Editing a small binder against Rap1a immunity protein

The target is a Rap1a immunity protein domain-containing protein from Pseudomonas.

Target sequence: MKAWIGATAIIGTLASGSAMALDGNGLLSSCQTTIKYSEGDKNVSAFDVGQCTGMVDGVEGAILVLNDSVTSNMKTCYPVAGTTNIQKARIVVKYLQEHPDQLHLPASMLTVIAYMGAFPCKK

Starting binder sequence: QLTEEEIEGLTDEEMDEEFEESFKEIKKNADPAIVLAAIVLAAEYRAASSREAKVRLLEGMPELVAMAS

Predicted structure:
Amino acid sequence: MKAWIGATAIIGTLASGSAMALDGNGLLSSCQTTIKYSEGDKNVSAFDVGQCTGMVDGVEGAILVLNDSVTSNMKTCYPVAGTTNIQKARIVVKYLQEHPDQLHLPASMLTVIAYMGAFPCKK
Amino acid sequence: QLTEEEIEGLTDEEMDEEFEESFKEIKKNADPAIVLAAIVLAAEYRAASSREAKVRLLEGMPELVAMAS
Repeated sequence: MKAWIGATAIIGTLASGSAMALDGNGLLSSCQTTIKYSEGDKNVSAFDVGQCTGMVDGVEGAILVLNDSVTSNMKTCYPVAGTTNIQKARIVVKYLQEHPDQLHLPASMLTVIAYMGAFPCKK
Repeated sequence: QLTEEEIEGLTDEEMDEEFEESFKEIKKNADPAIVLAAIVLAAEYRAASSREAKVRLLEGMPELVAMAS
């Protein structure tokens, strides 16, 4: 019994913070579902679509806010204008499919790494 | 590097201390992708409402270091 279960402030990315941190397995599944939805398959779990979009959008927001904090001698080149949620989902799915050995790791860190690999700075 | 079994044996306070120590060390990494990933992971850890979520996030720190270039 947890007295605050009903008072758990279920935030817009509700699945990410409640019982376990989402890992790459869950993110891969959710974002594959989200891509199917974007391609016309409306028989999909709204929870999965929300989980993917919440993660990919939230991590983008964090990167944009924090970008100046990590730019001492190295730069990040994430697009200033941002990207669409479906573009983010495709970037993440590609990375996760290419790295099955990492799927047990936290989804948020994998999402950052996927974004940084997709948008490298020019040298 | 702490194993999953060793992490599960920590008090909540010891777990928080271990996370913050790992985070402090990772922020010295030269790869901005690793540093940004660690910052995002730290925000998620600090917001987590369950021990199980915190354990999973703490286990991600050494793996993130191992992924460093």

All structures and binding changes described here are computed predictions, not laboratory observations.

Problem: The binder's Ala33 rests against target Met116, and its Arg56 against target Ala21. Is changing alanine 33 to proline and arginine 56 to histidine a predicted upgrade over the starting binder, our first reference?

Solution: No, it's a predicted downgrade. Pro33 keeps Met116, while His56 moves to target Asp23 and Pro106. Proline may strain the start of helix 3, but this candidate cannot separate the edits.

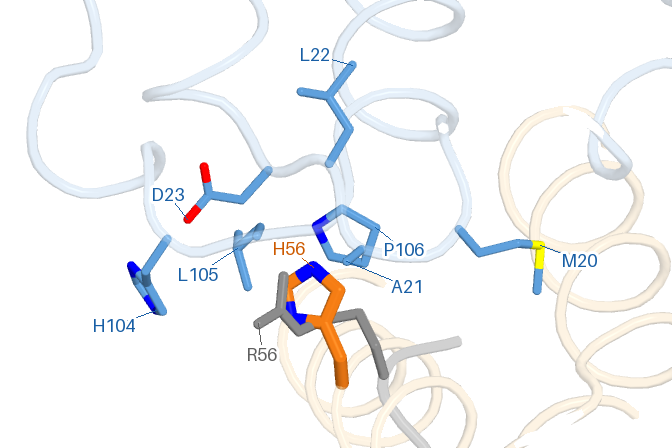
Arginine 56 to histidine near target Ala21, Asp23 and Pro106, with the old side chain gray, the new one orange and target residues blue. In every panel, a dashed line is a polar contact in that particular model; some don't hold up in repeat predictions, and the text doesn't count them.

Problem: The binder's Pro32 opens helix 3 and touches target Met74. Could you tell me whether proline 32 to leucine improves predicted affinity?

Solution: No, predicted affinity drops sharply, and the binder has no reliable placement. Leucine is also hydrophobic, so the missing ingredient may be proline's rigid ring, which suits the first turn of a helix.

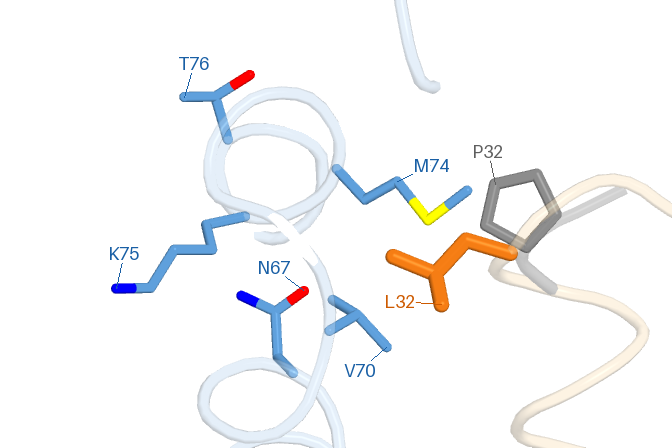
Proline 32 to leucine, with target Val70, Met74 and Thr76.

Problem: This candidate changes aspartate 31 to asparagine, leucine 36 to methionine, alanine 37 to phenylalanine and glutamate 63 to methionine. Asp31 has no stable contact; Leu36 meets target Leu66 and Thr76, Ala37 target Met109 and Val112, and Glu63 target Leu105. Do the edits do anything to modelled binding?

Solution: Yes, they greatly weaken it in the model, leaving the complex uncertain. A phenyl ring may not fit where alanine sits against the target helix, though no single edit can be blamed.

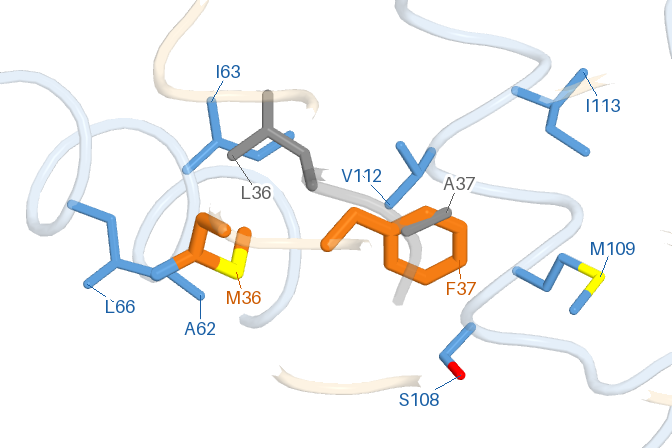
Leucine 36 to methionine and alanine 37 to phenylalanine, with target Leu66, Met109 and Val112.

Problem: The binder's Ala53, in helix 4, grazes target Ala19, Met20 and Ala21. Is the alanine 53 to glutamate variant predicted to bind better, worse or the same as the reference?

Solution: Worse, by prediction. Glu53 finds no lasting partner. These target side chains are nonpolar and probably offer a carboxylate nothing to make up for lost water.

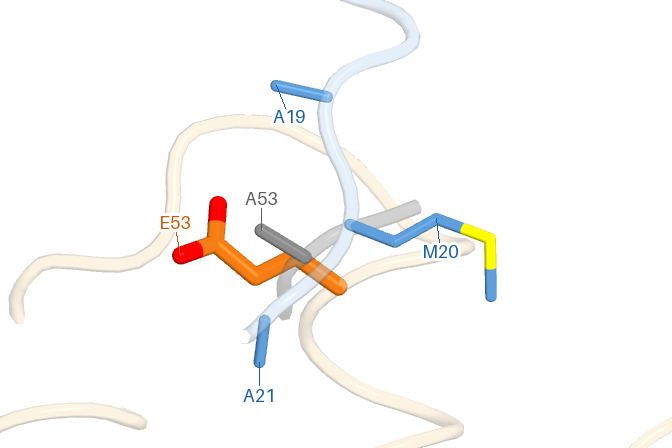
Alanine 53 to glutamate, with target Ala19, Met20 and Ala21.

Problem: Is proline 32 to valine, at the binder's contact with target Met74, a predicted upgrade?

Solution: No, it's a large predicted downgrade, with no dependable binding arrangement. Valine is close to proline in size, which again suggests that the ring's hold on the backbone matters.

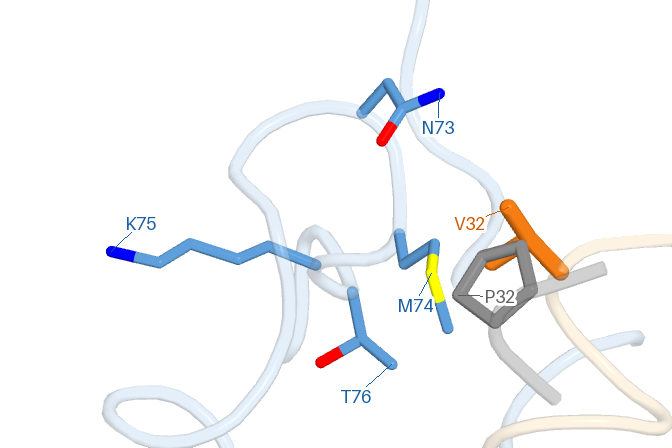
Proline 32 to valine, with target Asn73, Met74 and Thr76.

Problem: The edits are serine 22 to leucine, isoleucine 39 to methionine, alanine 48 to serine and arginine 56 to histidine. Ser22 and Ala48 make no regular contact, while Ile39 touches target Leu66 and Arg56 target Ala21. Would you tell me whether predicted affinity improves?

Solution: Yes, predicted affinity improves, and this becomes the reference with all four edits. Met39 spans target Leu66 and Val70. His56 hydrogen bonds to the backbone of target Ala21 and lies against that residue, Asp23 and Pro106. Leu22 and Ser48 stay unengaged, and binder Met67 loses target Gln102. The wider reach of Met39 and His56 plausibly helps, although neither is tested alone.

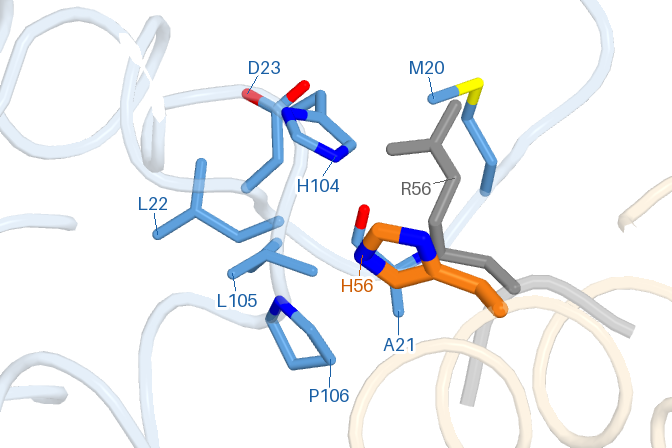
Arginine 56 to histidine, with target Ala21, Asp23 and Pro106.

Problem: The binder's Ile34 brushes target Ile113, and Leu36 now nestles among target Ile63, Leu66, Val112 and Met116. Do isoleucine 34 to lysine and leucine 36 to valine do anything to predicted binding?

Solution: Not really, the prediction is about neutral, and the reference stays. Lys34 is free of the target, and the shorter Val36 retains only Val112 and Met116. New contacts may compensate: binder His56 hydrogen bonds to the backbone of target His104, and Met67 regains target Gln102.

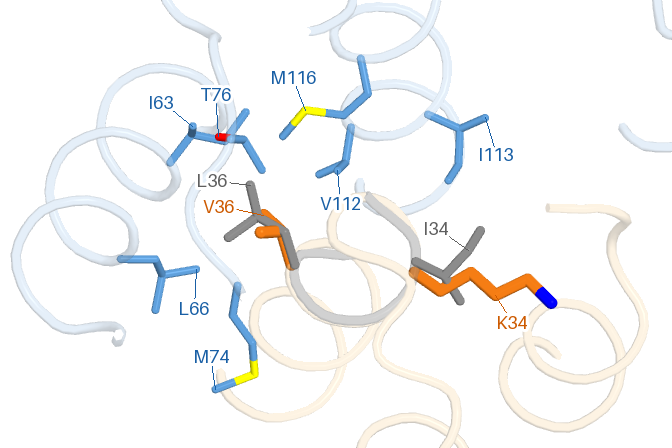
Leucine 36 to valine and isoleucine 34 to lysine, with target Ile63, Leu66, Val112 and Ile113.

Problem: The binder's Pro32 still leans on target Met74. Is proline 32 to aspartate better, worse or the same for predicted binding?

Solution: Far worse, the model says. Asp32 still touches Met74, so that contact alone is not enough. Losing the ring is the likely common cost, perhaps compounded here by a charge beside a nonpolar side chain.

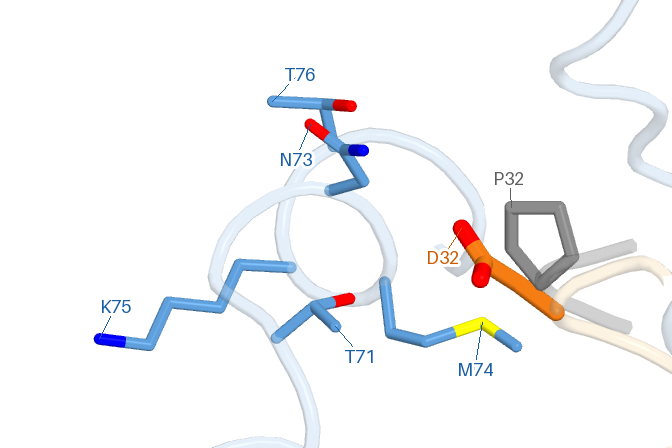
Proline 32 to aspartate, with target Asn73, Met74 and Lys75.

Problem: The binder's Glu59 skims target Leu105, and Gly60 skims target Leu105, Pro106 and Met109. Is changing glutamate 59 to tyrosine and glycine 60 to tyrosine a predicted upgrade?

Solution: No, it's a steep predicted downgrade. Tyr59 holds no contact. Tyr60 hydrogen bonds to the backbone of target His104 and covers Pro106, and binder Met67 gains target Met109, but binder His56 and Leu57 both lose Pro106. A large ring in glycine's place may push helix 4 out of position.

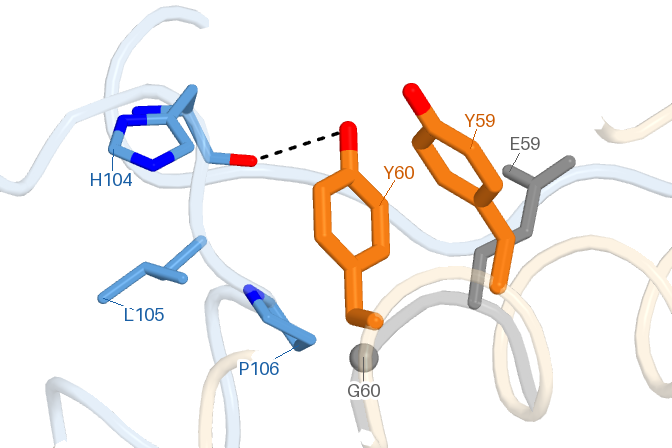
Glycine 60 to tyrosine and glutamate 59 to tyrosine near target His104, Leu105 and Pro106, with the old binder laid onto the new pose.

Problem: This candidate makes proline 32 to isoleucine, valine 40 to alanine, glutamate 52 to isoleucine and leucine 64 to phenylalanine. Pro32 meets target Met74, Val40 target Val112 and Leu64 target Met109, while Glu52 has no firm partner. Might I ask whether predicted affinity improves?

Solution: No, predicted affinity falls heavily, and no trustworthy complex emerges. Earlier candidates suggest that losing Pro32 could suffice, so little can be concluded about the other edits.

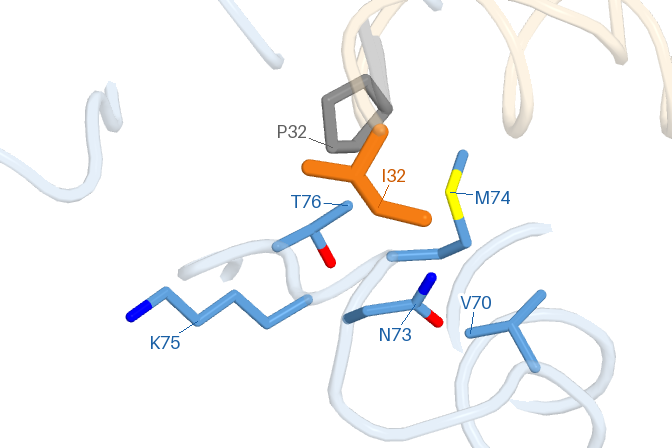
Proline 32 to isoleucine near target Val70, Met74 and Thr76, with the variant laid onto the earlier design's pose.

Problem: The binder's Leu36 sits among target Ile63, Leu66, Val112 and Met116. Does leucine 36 to methionine, on its own, do anything to predicted binding?

Solution: Yes, it strengthens predicted binding, and Met36 joins the reference. It keeps Ile63, Leu66 and Val112, gives up Met116, and reaches target Asn67 and Thr76. A longer, unbranched side chain probably follows this mostly hydrophobic hollow more closely. The earlier setback involving Met36 therefore likely came from the accompanying edits.

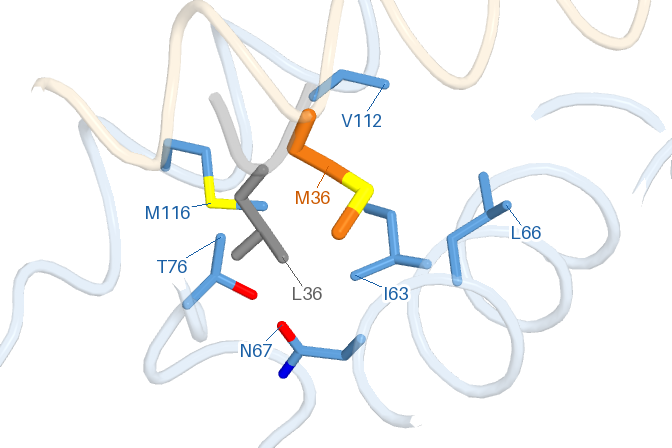
Leucine 36 to methionine, with target Ile63, Leu66, Asn67, Thr76 and Val112.

Problem: The edits are alanine 37 to lysine, methionine 39 to glutamine, glutamate 59 to asparagine and leucine 64 to arginine. Ala37 touches target Val112 and Ile113, Met39 target Leu66 and Val70, and Leu64 target Met109; Glu59 grazes target Leu105. Is predicted binding better, worse or the same?

Solution: Much worse, as modelled, and the binder's position becomes unclear. Putting charged or polar groups against hydrophobic surfaces is the likely cost, though each edit's share is unknown.

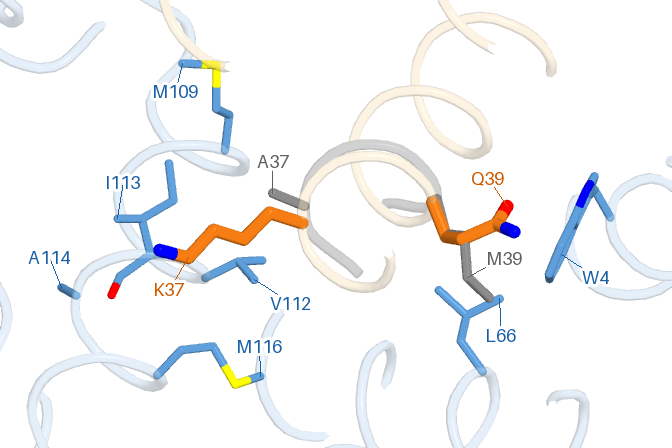
Methionine 39 to glutamine and alanine 37 to lysine near target Leu66, Val112 and Ile113, with the variant laid onto the earlier design's pose.

Problem: The binder's Met36 contacts target Ile63, Leu66, Asn67, Thr76 and Val112, while Ala47 has no settled contact. Are methionine 36 to tryptophan and alanine 47 to tyrosine a predicted upgrade?

Solution: No, they're a major predicted downgrade. Trp36 adds target Val70, Met116 and a hydrogen bond to the Met74 backbone, and Tyr47 hydrogen bonds to target Thr8. Yet position 36 loses Val112, and binder Met39 loses Leu66. The bulky ring may wedge the helices apart, so added contacts need not mean a better fit.

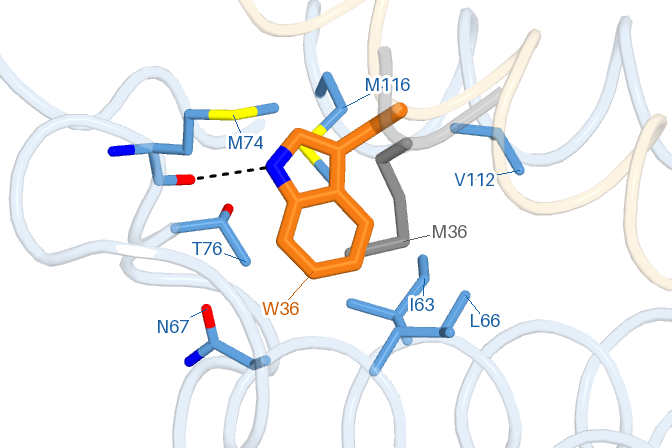
Methionine 36 to tryptophan, with target Leu66, Met74, Val112 and Met116.

Problem: The binder's Phe23, in helix 2, has no consistent target contact, and Leu64 rests on target Met109. Could you say whether phenylalanine 23 to tyrosine and leucine 64 to arginine improve predicted affinity?

Solution: No, predicted affinity drops a long way. Neither new residue engages the target, and binder Glu63 loses target Leu105 and Met109. Arginine plausibly loosens this hydrophobic anchor of helix 4, although Tyr23 may contribute.

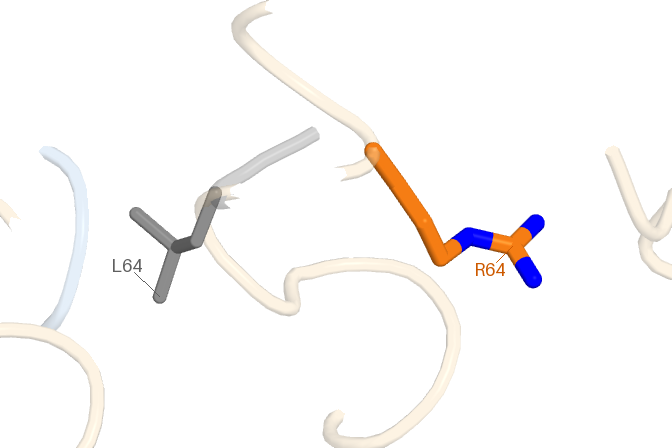
Leucine 64 to arginine, with the old binder laid onto the new pose and no target residue near enough to draw.

Problem: The binder's Met39 lies across target Leu66 and Val70, while Ala43 lacks a steady partner. Do methionine 39 to lysine and alanine 43 to valine do anything to predicted binding?

Solution: Not really, they're roughly neutral in the model, and neither is kept. Lys39 only brushes Leu66, and binder Val35 loses target Met74. However, Val43, one helical turn along, now meets Leu66 and may offset those losses.

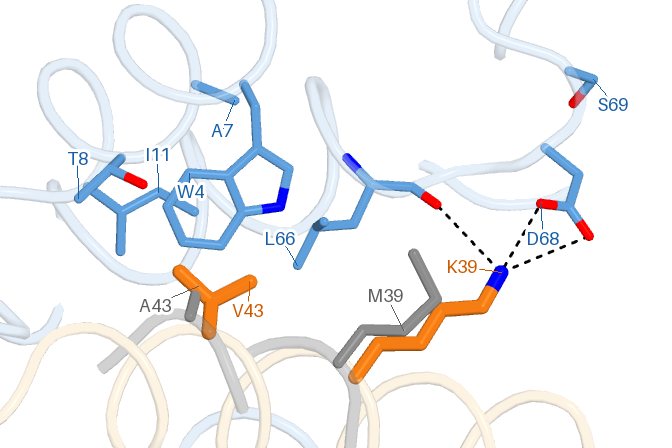
Methionine 39 to lysine and alanine 43 to valine, with target Trp4, Leu66 and Ser69.

Problem: The binder's Phe23 makes no persistent contact with the target. Is phenylalanine 23 to glutamine predicted to be better, worse or the same?

Solution: Worse, according to the prediction. Gln23 makes none either, so contacts do not explain the result. Phenylalanine may support the binder's own fold.

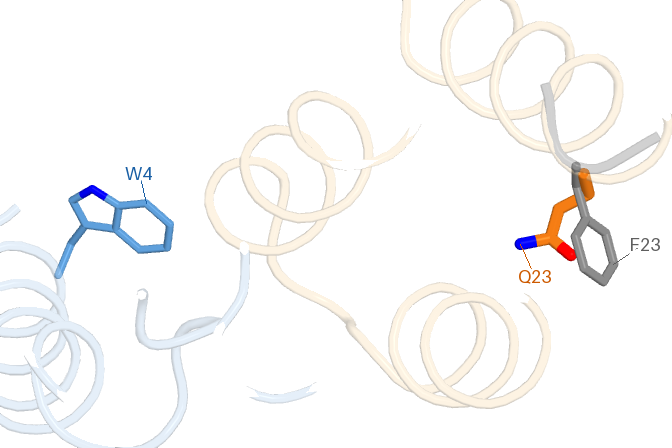
Phenylalanine 23 to glutamine, with target Trp4.

Problem: The binder's Arg46 has no regular partner, and Ala53 now touches target Met20. Are arginine 46 to lysine and alanine 53 to valine a predicted upgrade?

Solution: Yes, they're a predicted upgrade, and both enter the reference. Lys46 stays unengaged, Val53 lightly touches target Ala19, Met20 and Ala21, and binder His56 gains a hydrogen bond to the backbone of target Leu22. Valine may suit this nonpolar stretch and help seat His56, but the credit belongs to the pair.

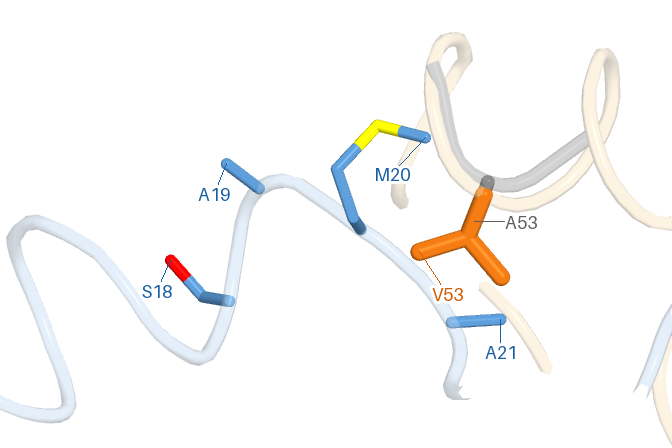
Alanine 53 to valine, with target Ala19, Met20 and Ala21.

Problem: The binder's Ala33 meets target Met116, and Met39 meets target Leu66 and Val70. Would you tell me whether alanine 33 to proline and methionine 39 to leucine improve predicted affinity?

Solution: No, predicted affinity drops. Pro33 keeps Met116, but Leu39 only skims its partners. Binder Met36 trades target Thr76 for Met74 and Met116, while Val35 loses target Met74 and Ala37 loses target Ile113. Helix 3 seems to shift, whether from the added proline, the shorter leucine or both.

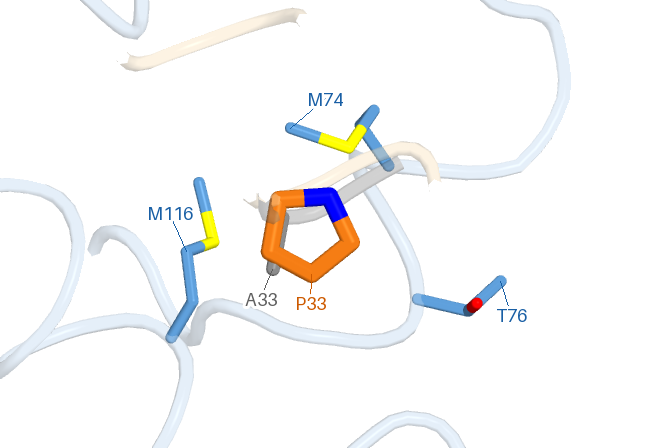
Alanine 33 to proline, with target Met74, Thr76 and Met116.

Problem: This candidate changes aspartate 31 to tyrosine, methionine 39 to tryptophan, serine 50 to threonine and histidine 56 to tyrosine. Asp31 grazes target Met74 and Ser50 target Ala19, and Met39 covers target Leu66 and Val70. His56 touches target Ala21, Asp23 and Pro106 and hydrogen bonds to the Leu22 backbone. Do the edits do anything to predicted binding?

Solution: Yes, they weaken predicted binding severely. Tyr31 leaves the target, Thr50 changes little, and Trp39 swaps Val70 for target Trp4. Tyr56 hydrogen bonds instead to the backbone of target His104 and Leu105. Binder Met36 loses target Thr76 and Ala37 loses target Ile113, suggesting that the larger rings disturb the fit, though no edit is isolated.

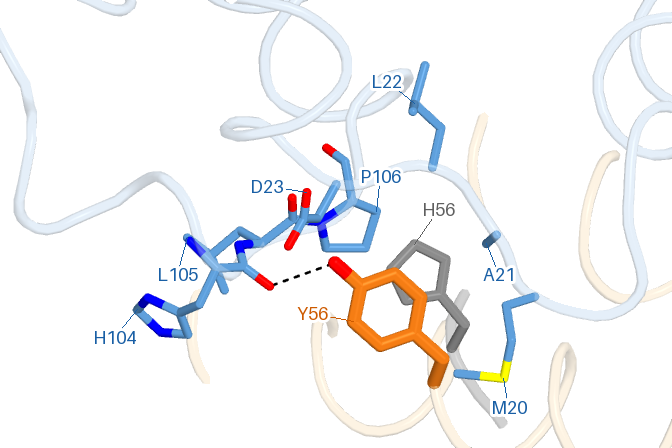
Histidine 56 to tyrosine, with target Leu22, Asp23, His104, Leu105 and Pro106.

The best design is the current reference, which carries Leu22, Met36, Met39, Lys46, Ser48, Val53 and His56. It is predicted to bind far better than the starting binder, and its modelled interface is confident.

Final binder sequence: QLTEEEIEGLTDEEMDEEFEELFKEIKKNADPAIVMAAMVLAAEYKASSSREVKVHLLEGMPELVAMAS

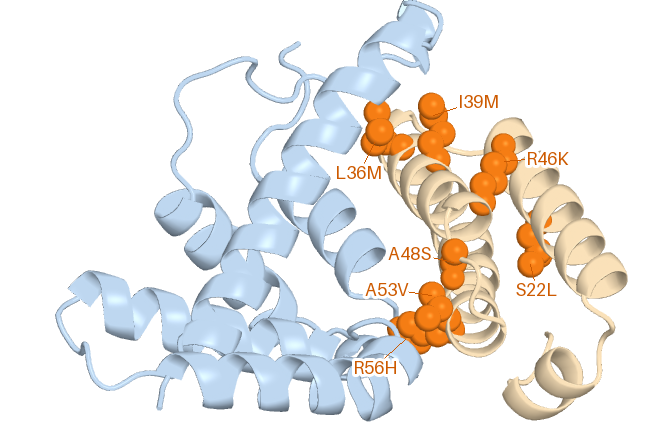
The whole final complex, with the target pale blue, the binder pale orange and side chains that differ from the start as orange spheres.

For this target, the predictions favor a closely fitted, mostly hydrophobic face on binder helix 3. They favor proline at 32 against target Met74, small alanines at 33 and 37 against target Met116, Val112 and Ile113, and flexible methionines at 36 and 39 around target Leu66. Met36 is the one gain traced to a single edit. Binder Val40 and Leu41 continue this face over target Val112, Pro106 and Met109, and Glu44 hydrogen bonds to target Ser108.

On helix 4, the favored design has a small nonpolar residue at 53, histidine at 56 bonding to the target backbone, glycine at 60, and hydrophobic Leu64 and Met67 against target Met109 and Ile113. The predictions argue against replacing Pro32, putting glutamate at 53 or making Phe23 polar. Less certainly, since these edits come in groups, they discourage proline at 33, positive charge at 37 or 64, and large aromatic rings at 36, 37, 39 or 60.